The target was the LexA repressor from an unclassified Ferrovum, or possibly one domain of it: MKSLFRFYTLAKELESQAPYQDIDSVGKEILYMIGNARQHNQMISVSDILRQQDLASPATLHARLKHLREAGFIEILPGEDNRFKFLKPSQITLDYFNQLTKYLKKSAQIN

The starting design was a 63-residue minibinder: VKDETEEEFEDAVVEYAYNQIQLIIAMNGGNEDLDDDYDEIMDLLKEAEEEMKRRKEERRKRQ

Predicted complex (target, then binder):
Amino acid sequence: MKSLFRFYTLAKELESQAPYQDIDSVGKEILYMIGNARQHNQMISVSDILRQQDLASPATLHARLKHLREAGFIEILPGEDNRFKFLKPSQITLDYFNQLTKYLKKSAQIN
Amino acid sequence: VKDETEEEFEDAVVEYAYNQIQLIIAMNGGNEDLDDDYDEIMDLLKEAEEEMKRRKEERRKRQ
């Protein structure tokens, strides 16, 4: 419990900083999907995300994707085909999770 | 009231930590450092999951 609380404190501090403060829970779930696909060397498209209606309505998912792209958290792969817009995390997103990983390790090491 | 408010905050802390650790794992830490500390990270994820289940069960027993 103490390690989880320490991690929470550090992670919320990082999250409160611009531009990260504008990502809501739906936005984080989208990042989870993109990261998971990347981890498995799989392509993930806008259509794949919009089909996740358990997470939010398609309109909400589309709005969150637009926000993540405009804020620089996700990138559309240089496309040869407009029908399939494949997504990857940007370097800003990777740097954010690298910092979170360091905070997680720090929280575990203290206890 | 104060016990309920404190418990609700602690539930939020545990749930947030669980979700964020899952995100870190999904992003593969975004780097290779995760490999060195993978067992510790997985232990924290397991702790968060068990704590969520325990707290949920205790709330049901009180209600």

The site was a largely helical surface of the target, with a hydrophobic stretch (L4, F5, F7, Y8, F97, L100, L104) bordered by charged residues such as E15, K28 and K105. The binder's first helix ran along it from F5 to Y32, while its second met the target around L104, L4 and M1. All structures and binding outcomes here were computed, not measured. Each design was built on and compared with the template, meaning the best design so far.

The first substitution, G29N, replaced a binder loop glycine that had no steady target contact. Binding was predicted to stay about the same. The asparagine hydrogen-bonded to the backbone of target R38 and Q39, but such exposed bonds may gain little over bonds to water. It was not kept.

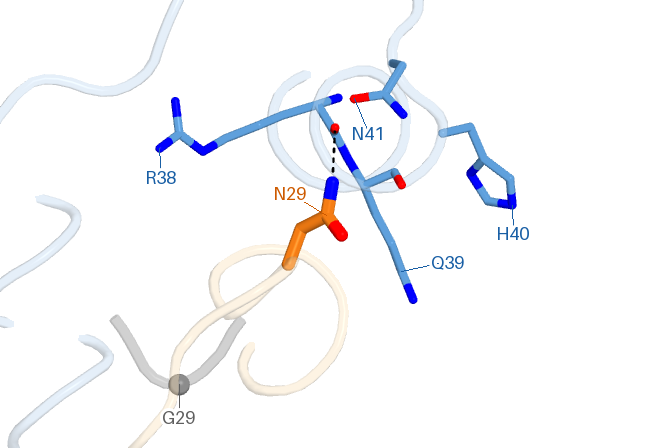
G29N (old binder overlaid on the new pose) near target R38 and Q39, with old side chains gray, new ones orange and target residues blue. These views use one predicted model apiece and draw its polar contacts as dashes; some don't hold up in repeat predictions, and the text doesn't count them.

Q22K altered a first-helix glutamine that only grazed target Y32. It was predicted to improve binding and became the template. The lysine packed against Y32, and the backbone of binder I25 and A26 gained hydrogen bonds to target Q39. Lysine's long, charged side chain plausibly suited the aromatic ring.

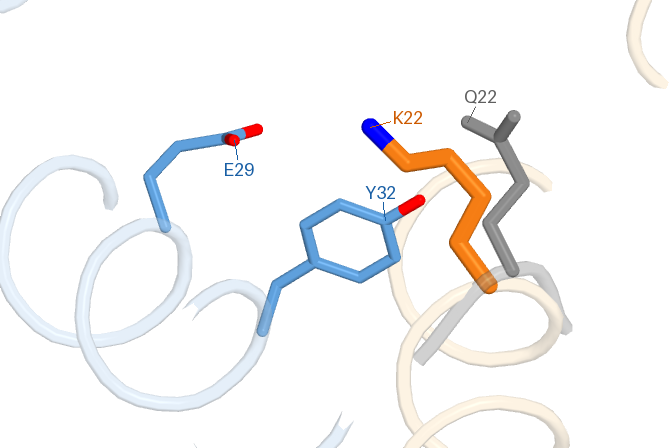
Q22K with target E29 and Y32.

Binder I24 nestled among target F7, L100, T101 and L104, and the next design carried I24S. The substitution was predicted to destabilize the complex. Serine touched L100 and hydrogen-bonded to T101 but lost F7 and L104, probably leaving a greasy pocket underfilled.

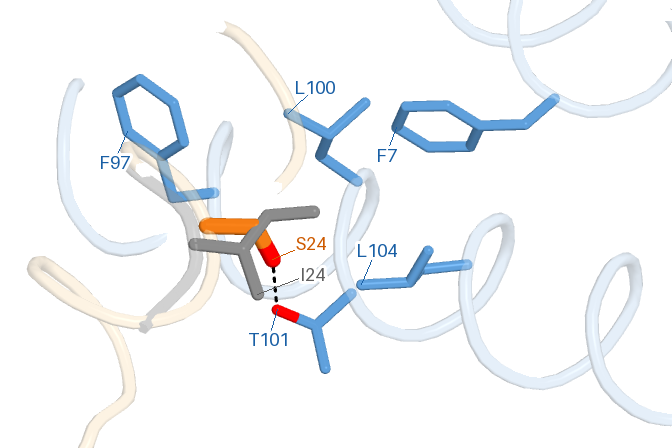
I24S with target F7, L100, T101 and L104.

I24Y revisited that pocket alongside Y16E, which replaced a tyrosine that lay against target Y8, A11 and K12 and hydrogen-bonded to E15. The pair was predicted to impair binding severely, and no reliable pose emerged. Glutamate may have repelled E15, or tyrosine may have crowded the pocket; this design could not separate the two.

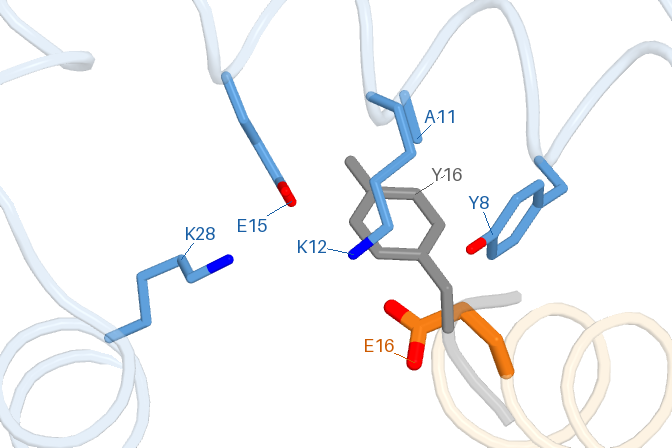
Y16E with target Y8, A11, K12 and E15.

E10R reversed the charge of a first-helix residue resting on target F5. Predicted binding was essentially unchanged, and the template stayed. Arginine made no steady contact, suggesting that the touch on F5 was dispensable.

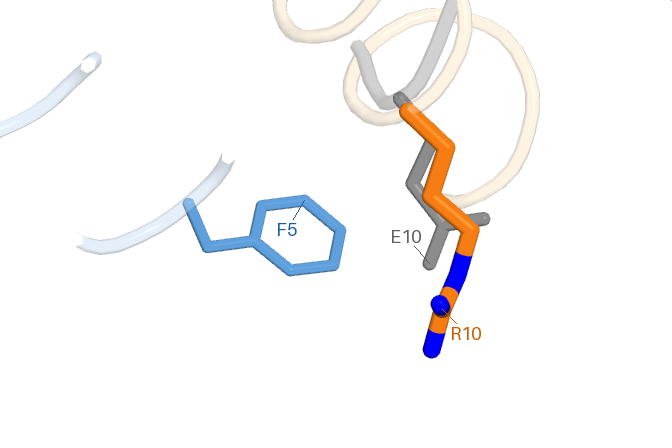
E10R with target F5.

Y16F removed the hydroxyl that bonded to target E15, while R55P replaced a second-helix arginine that brushed target M1. Together they were predicted to destabilize the complex. Phenylalanine kept the packing without the hydrogen bond, and proline made no steady contact. Either the missing bond or proline's tendency to break helices could have been responsible.

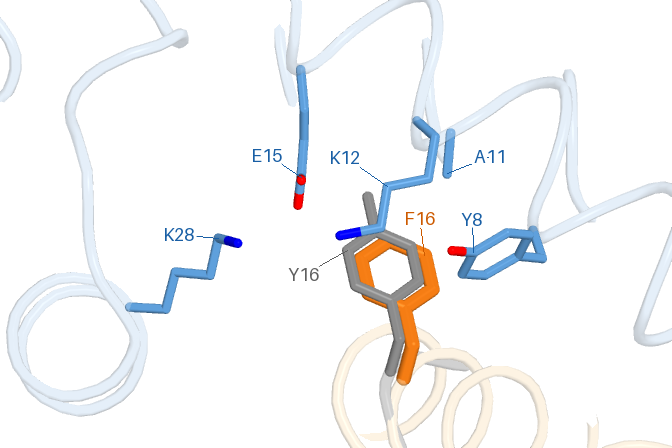
Y16F with target Y8, A11, K12 and E15.

Q20L and N28L came next. Binder Q20 had touched target F7, and N28 had hydrogen-bonded to target N98, T101 and the F97 backbone. The pair was predicted to leave binding much as it was, and was set aside. L20 packed against target F7, K28 and L100, and L28 against F97 and N98, so added hydrophobic contact may have offset the lost bonds.

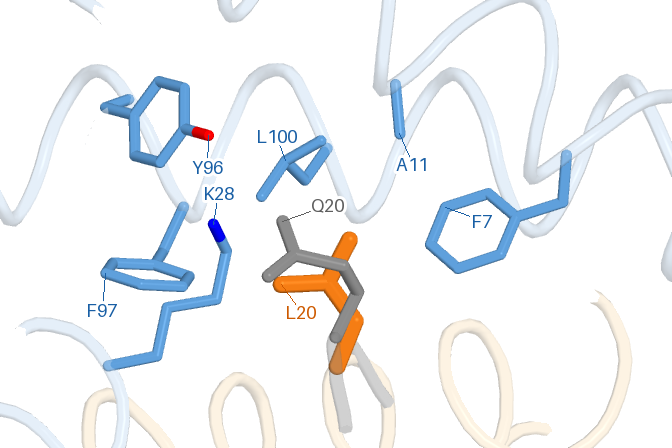
Q20L with target F7, K28 and L100.

E10D shortened the glutamate beside target F5. This was predicted to impair binding. Aspartate scarcely reached F5, but arginine had lost that contact harmlessly, so aspartate's poorer fit to a helix was the likelier cause.

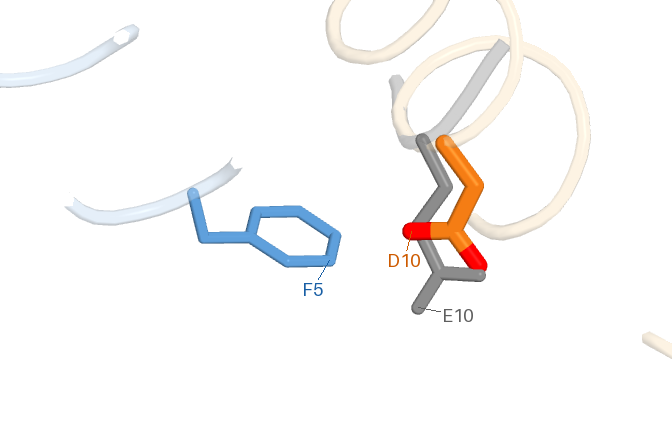
E10D with target F5.

Near the end of the first helix, M27I replaced a methionine that spread across target L31, G35, P89, T93 and F97. The design was predicted to stabilize the complex and became the template, carrying Q22K with it. Isoleucine retained only T93 and F97, so the contacts did not explain the gain. A less flexible side chain may have cost less to immobilize.

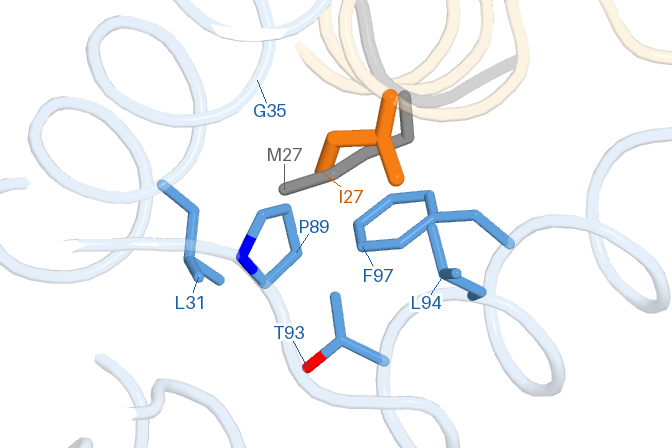
M27I with target L31, G35, P89, T93 and F97.

I24F put a ring into the pocket by target F7 and L100, and E40A trimmed a second-helix glutamate that lay against target I110. The combination was predicted to destabilize the complex greatly. F24 touched T101 and L104 but no longer F7 or L100, and A40 touched target A108. The ring may have fitted poorly, though E40A could have contributed.

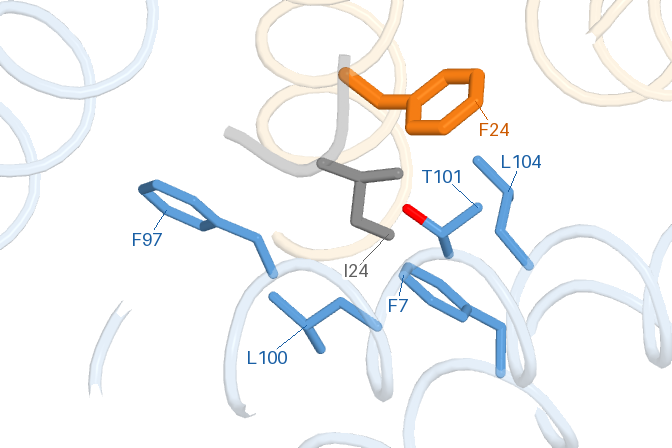
I24F with target F7, L100, T101 and L104.

Another design paired E40L with I21L, at a first-helix isoleucine touching target L104. It was predicted to impair binding sharply. L21 added target F7, and L40 met K105 and A108 instead of I110, but binder I24 lost target T101 and L104. Reshaping a neighbor may have unsettled that pocket.

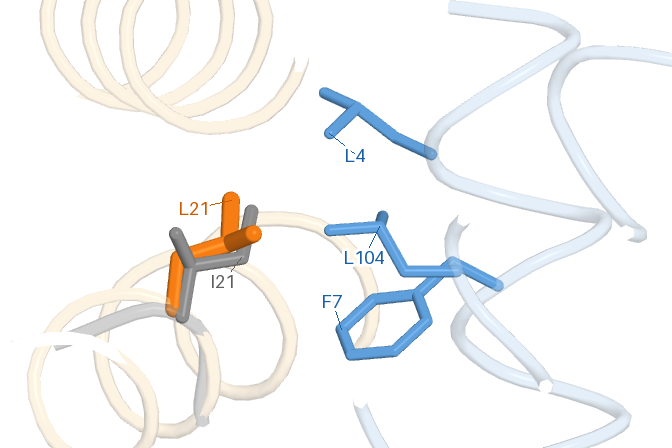
I21L with target L4, F7 and L104.

E40L was then combined with N31E, at a binder loop asparagine that hydrogen-bonded to target N98. These substitutions were predicted to impair binding. E31 made no steady contact, and L40 again lay against target K105 and A108. Either change could have carried the cost.

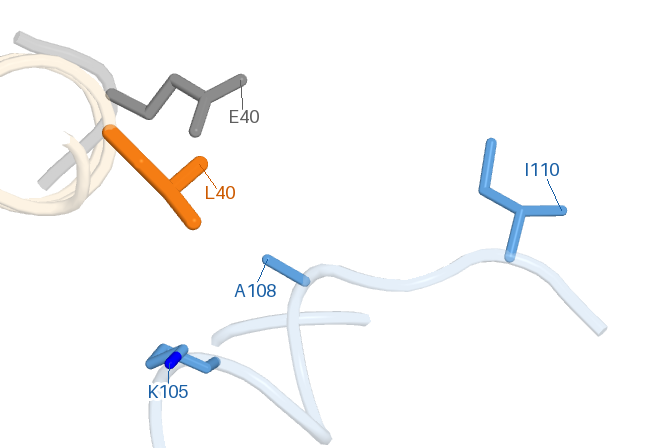
E40L with target K105, A108 and I110.

L44Y enlarged a second-helix leucine that sat against target L104 and A108. The complex was predicted to be destabilized. Tyrosine kept both contacts, but binder I24 lost target F7 and L104, as though the bulkier ring had shifted the binder.

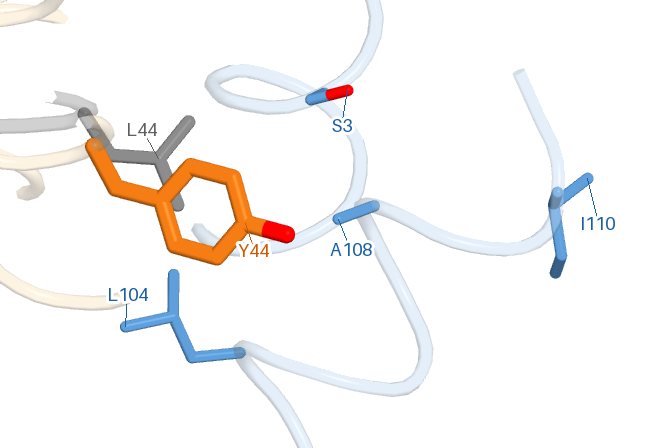
L44Y with target L104, A108 and I110.

E10N and I41N placed asparagines where the binder had touched target F5 and L104, respectively. They were predicted to destabilize the complex drastically, leaving no trustworthy pose. A polar group against L104 was a plausible culprit, but asparagine at position 10 might also have weakened the helix.

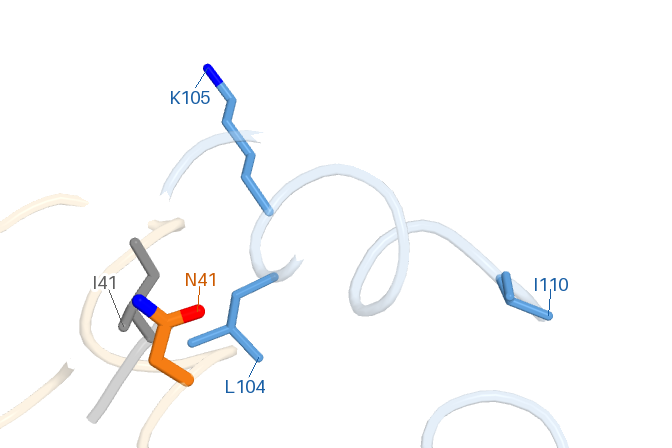
I41N with target L104, K105 and I110.

E40L was also tried alone, replacing the glutamate beside target I110. It was predicted to impair binding. Leucine again met target K105 and A108, perhaps sacrificing a favorable negative charge near the lysine. This substitution could thus account for the result with N31E, while the steeper loss with I21L implicated that substitution too.

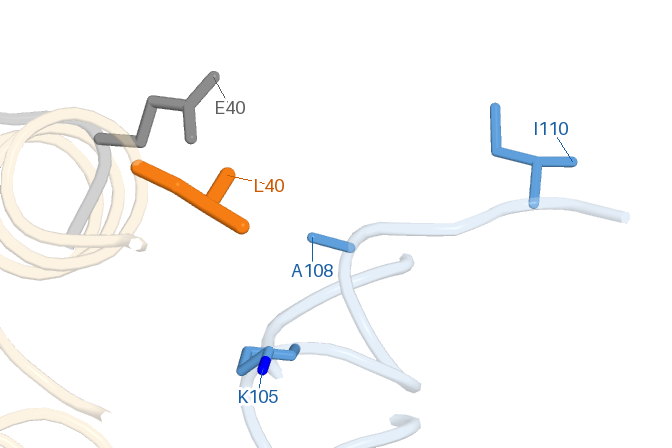
E40L with target K105, A108 and I110.

Y16F returned with L44A, altering the tyrosine bonded to target E15 and the leucine against target L104 and A108. This design was predicted to destabilize the complex. F16 lost E15 altogether, A44 lost A108, and binder I24 slipped from target F7 and L104. Both smaller side chains may have loosened the fit.

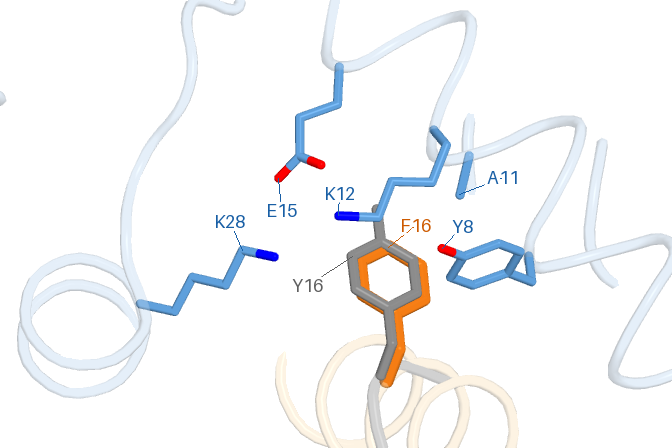
Y16F with target Y8, A11, K12 and E15.

L44M offered a longer, unbranched side chain at that same spot by target L104 and A108. Binding was predicted to be impaired. Methionine kept both contacts and added target S3, so contacts alone gave no explanation. Taken with tyrosine and alanine, it suggested a preference for leucine's particular shape.

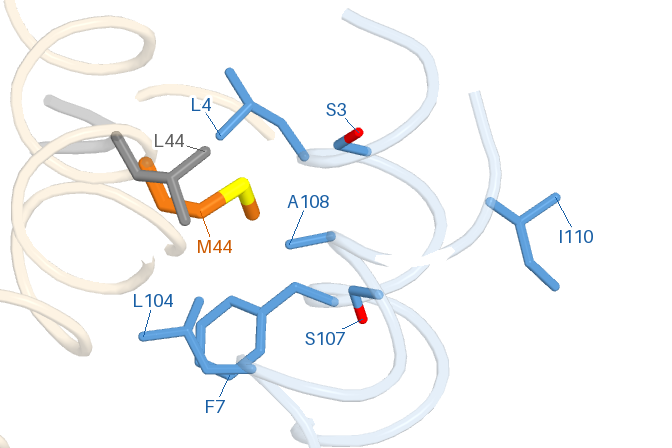
L44M with target S3, L104 and A108.

D3T and D33G replaced aspartates in the binder's loops. D3 had no steady target contact, whereas the backbone of D33 hydrogen-bonded to target K105. The pair was predicted to improve binding and became the template. Neither new residue contacted the target steadily, but binder Q20 gained hydrogen bonds to target K28 and Y32, while K22 left Y32. Glycine may have let the helices settle differently, though neither substitution was tested alone.

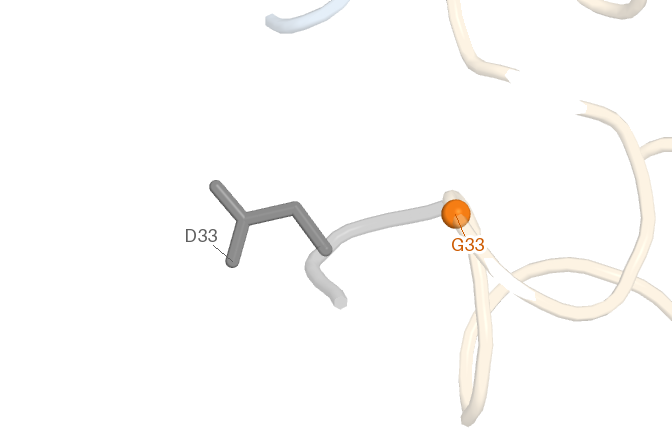
D33G, with the old binder overlaid on the new pose and no target residue near enough to draw.

That design, carrying D3T, Q22K, M27I and D33G, was the best overall, with a confidently modelled interface and a large predicted improvement in binding over the start: VKTETEEEFEDAVVEYAYNQIKLIIAINGGNEGLDDDYDEIMDLLKEAEEEMKRRKEERRKRQ

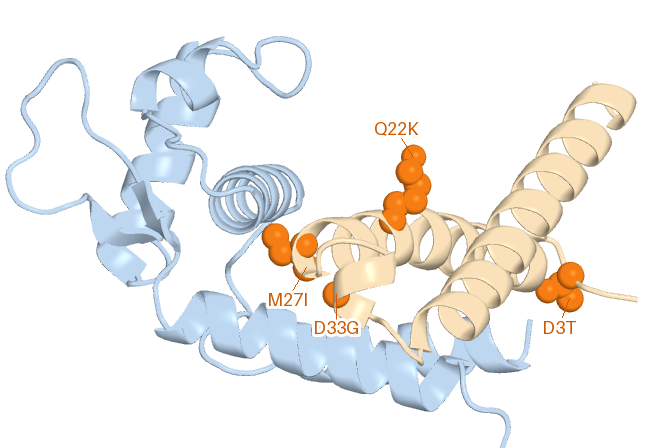
The final complex, with the target pale blue, the binder pale orange and side chains that differ from the start as orange spheres.

The predictions favored a closely fitted aliphatic center: binder I24 among target F7, L100, T101 and L104, with I21 and I41 against L104, and L44 beside A108. Isoleucine was preferred to methionine at position 27, by target F97. At the other end, binder F9 and V13 covered target F5 and Y8, although they were never varied.

Around this center, the best model kept polar partners: binder Y16 bonded to target E15, Q20 to K28 and Y32, N28 to T101, and D37 in a salt bridge with K105. Positions 20 and 28 also tolerated leucine together. Lysine was favored at 22 and glutamate over leucine at 40, while threonine at 3 and glycine at 33 were favored as a pair.

The predictions argued against serine at 24, aspartate at 10, and tyrosine or methionine at 44. With less certainty, since these came in pairs, they also discouraged aromatic rings at 24, leucine at 21, asparagine at 41 and losing the tyrosine at 16. Fit appeared to matter more to this target than simply adding contacts.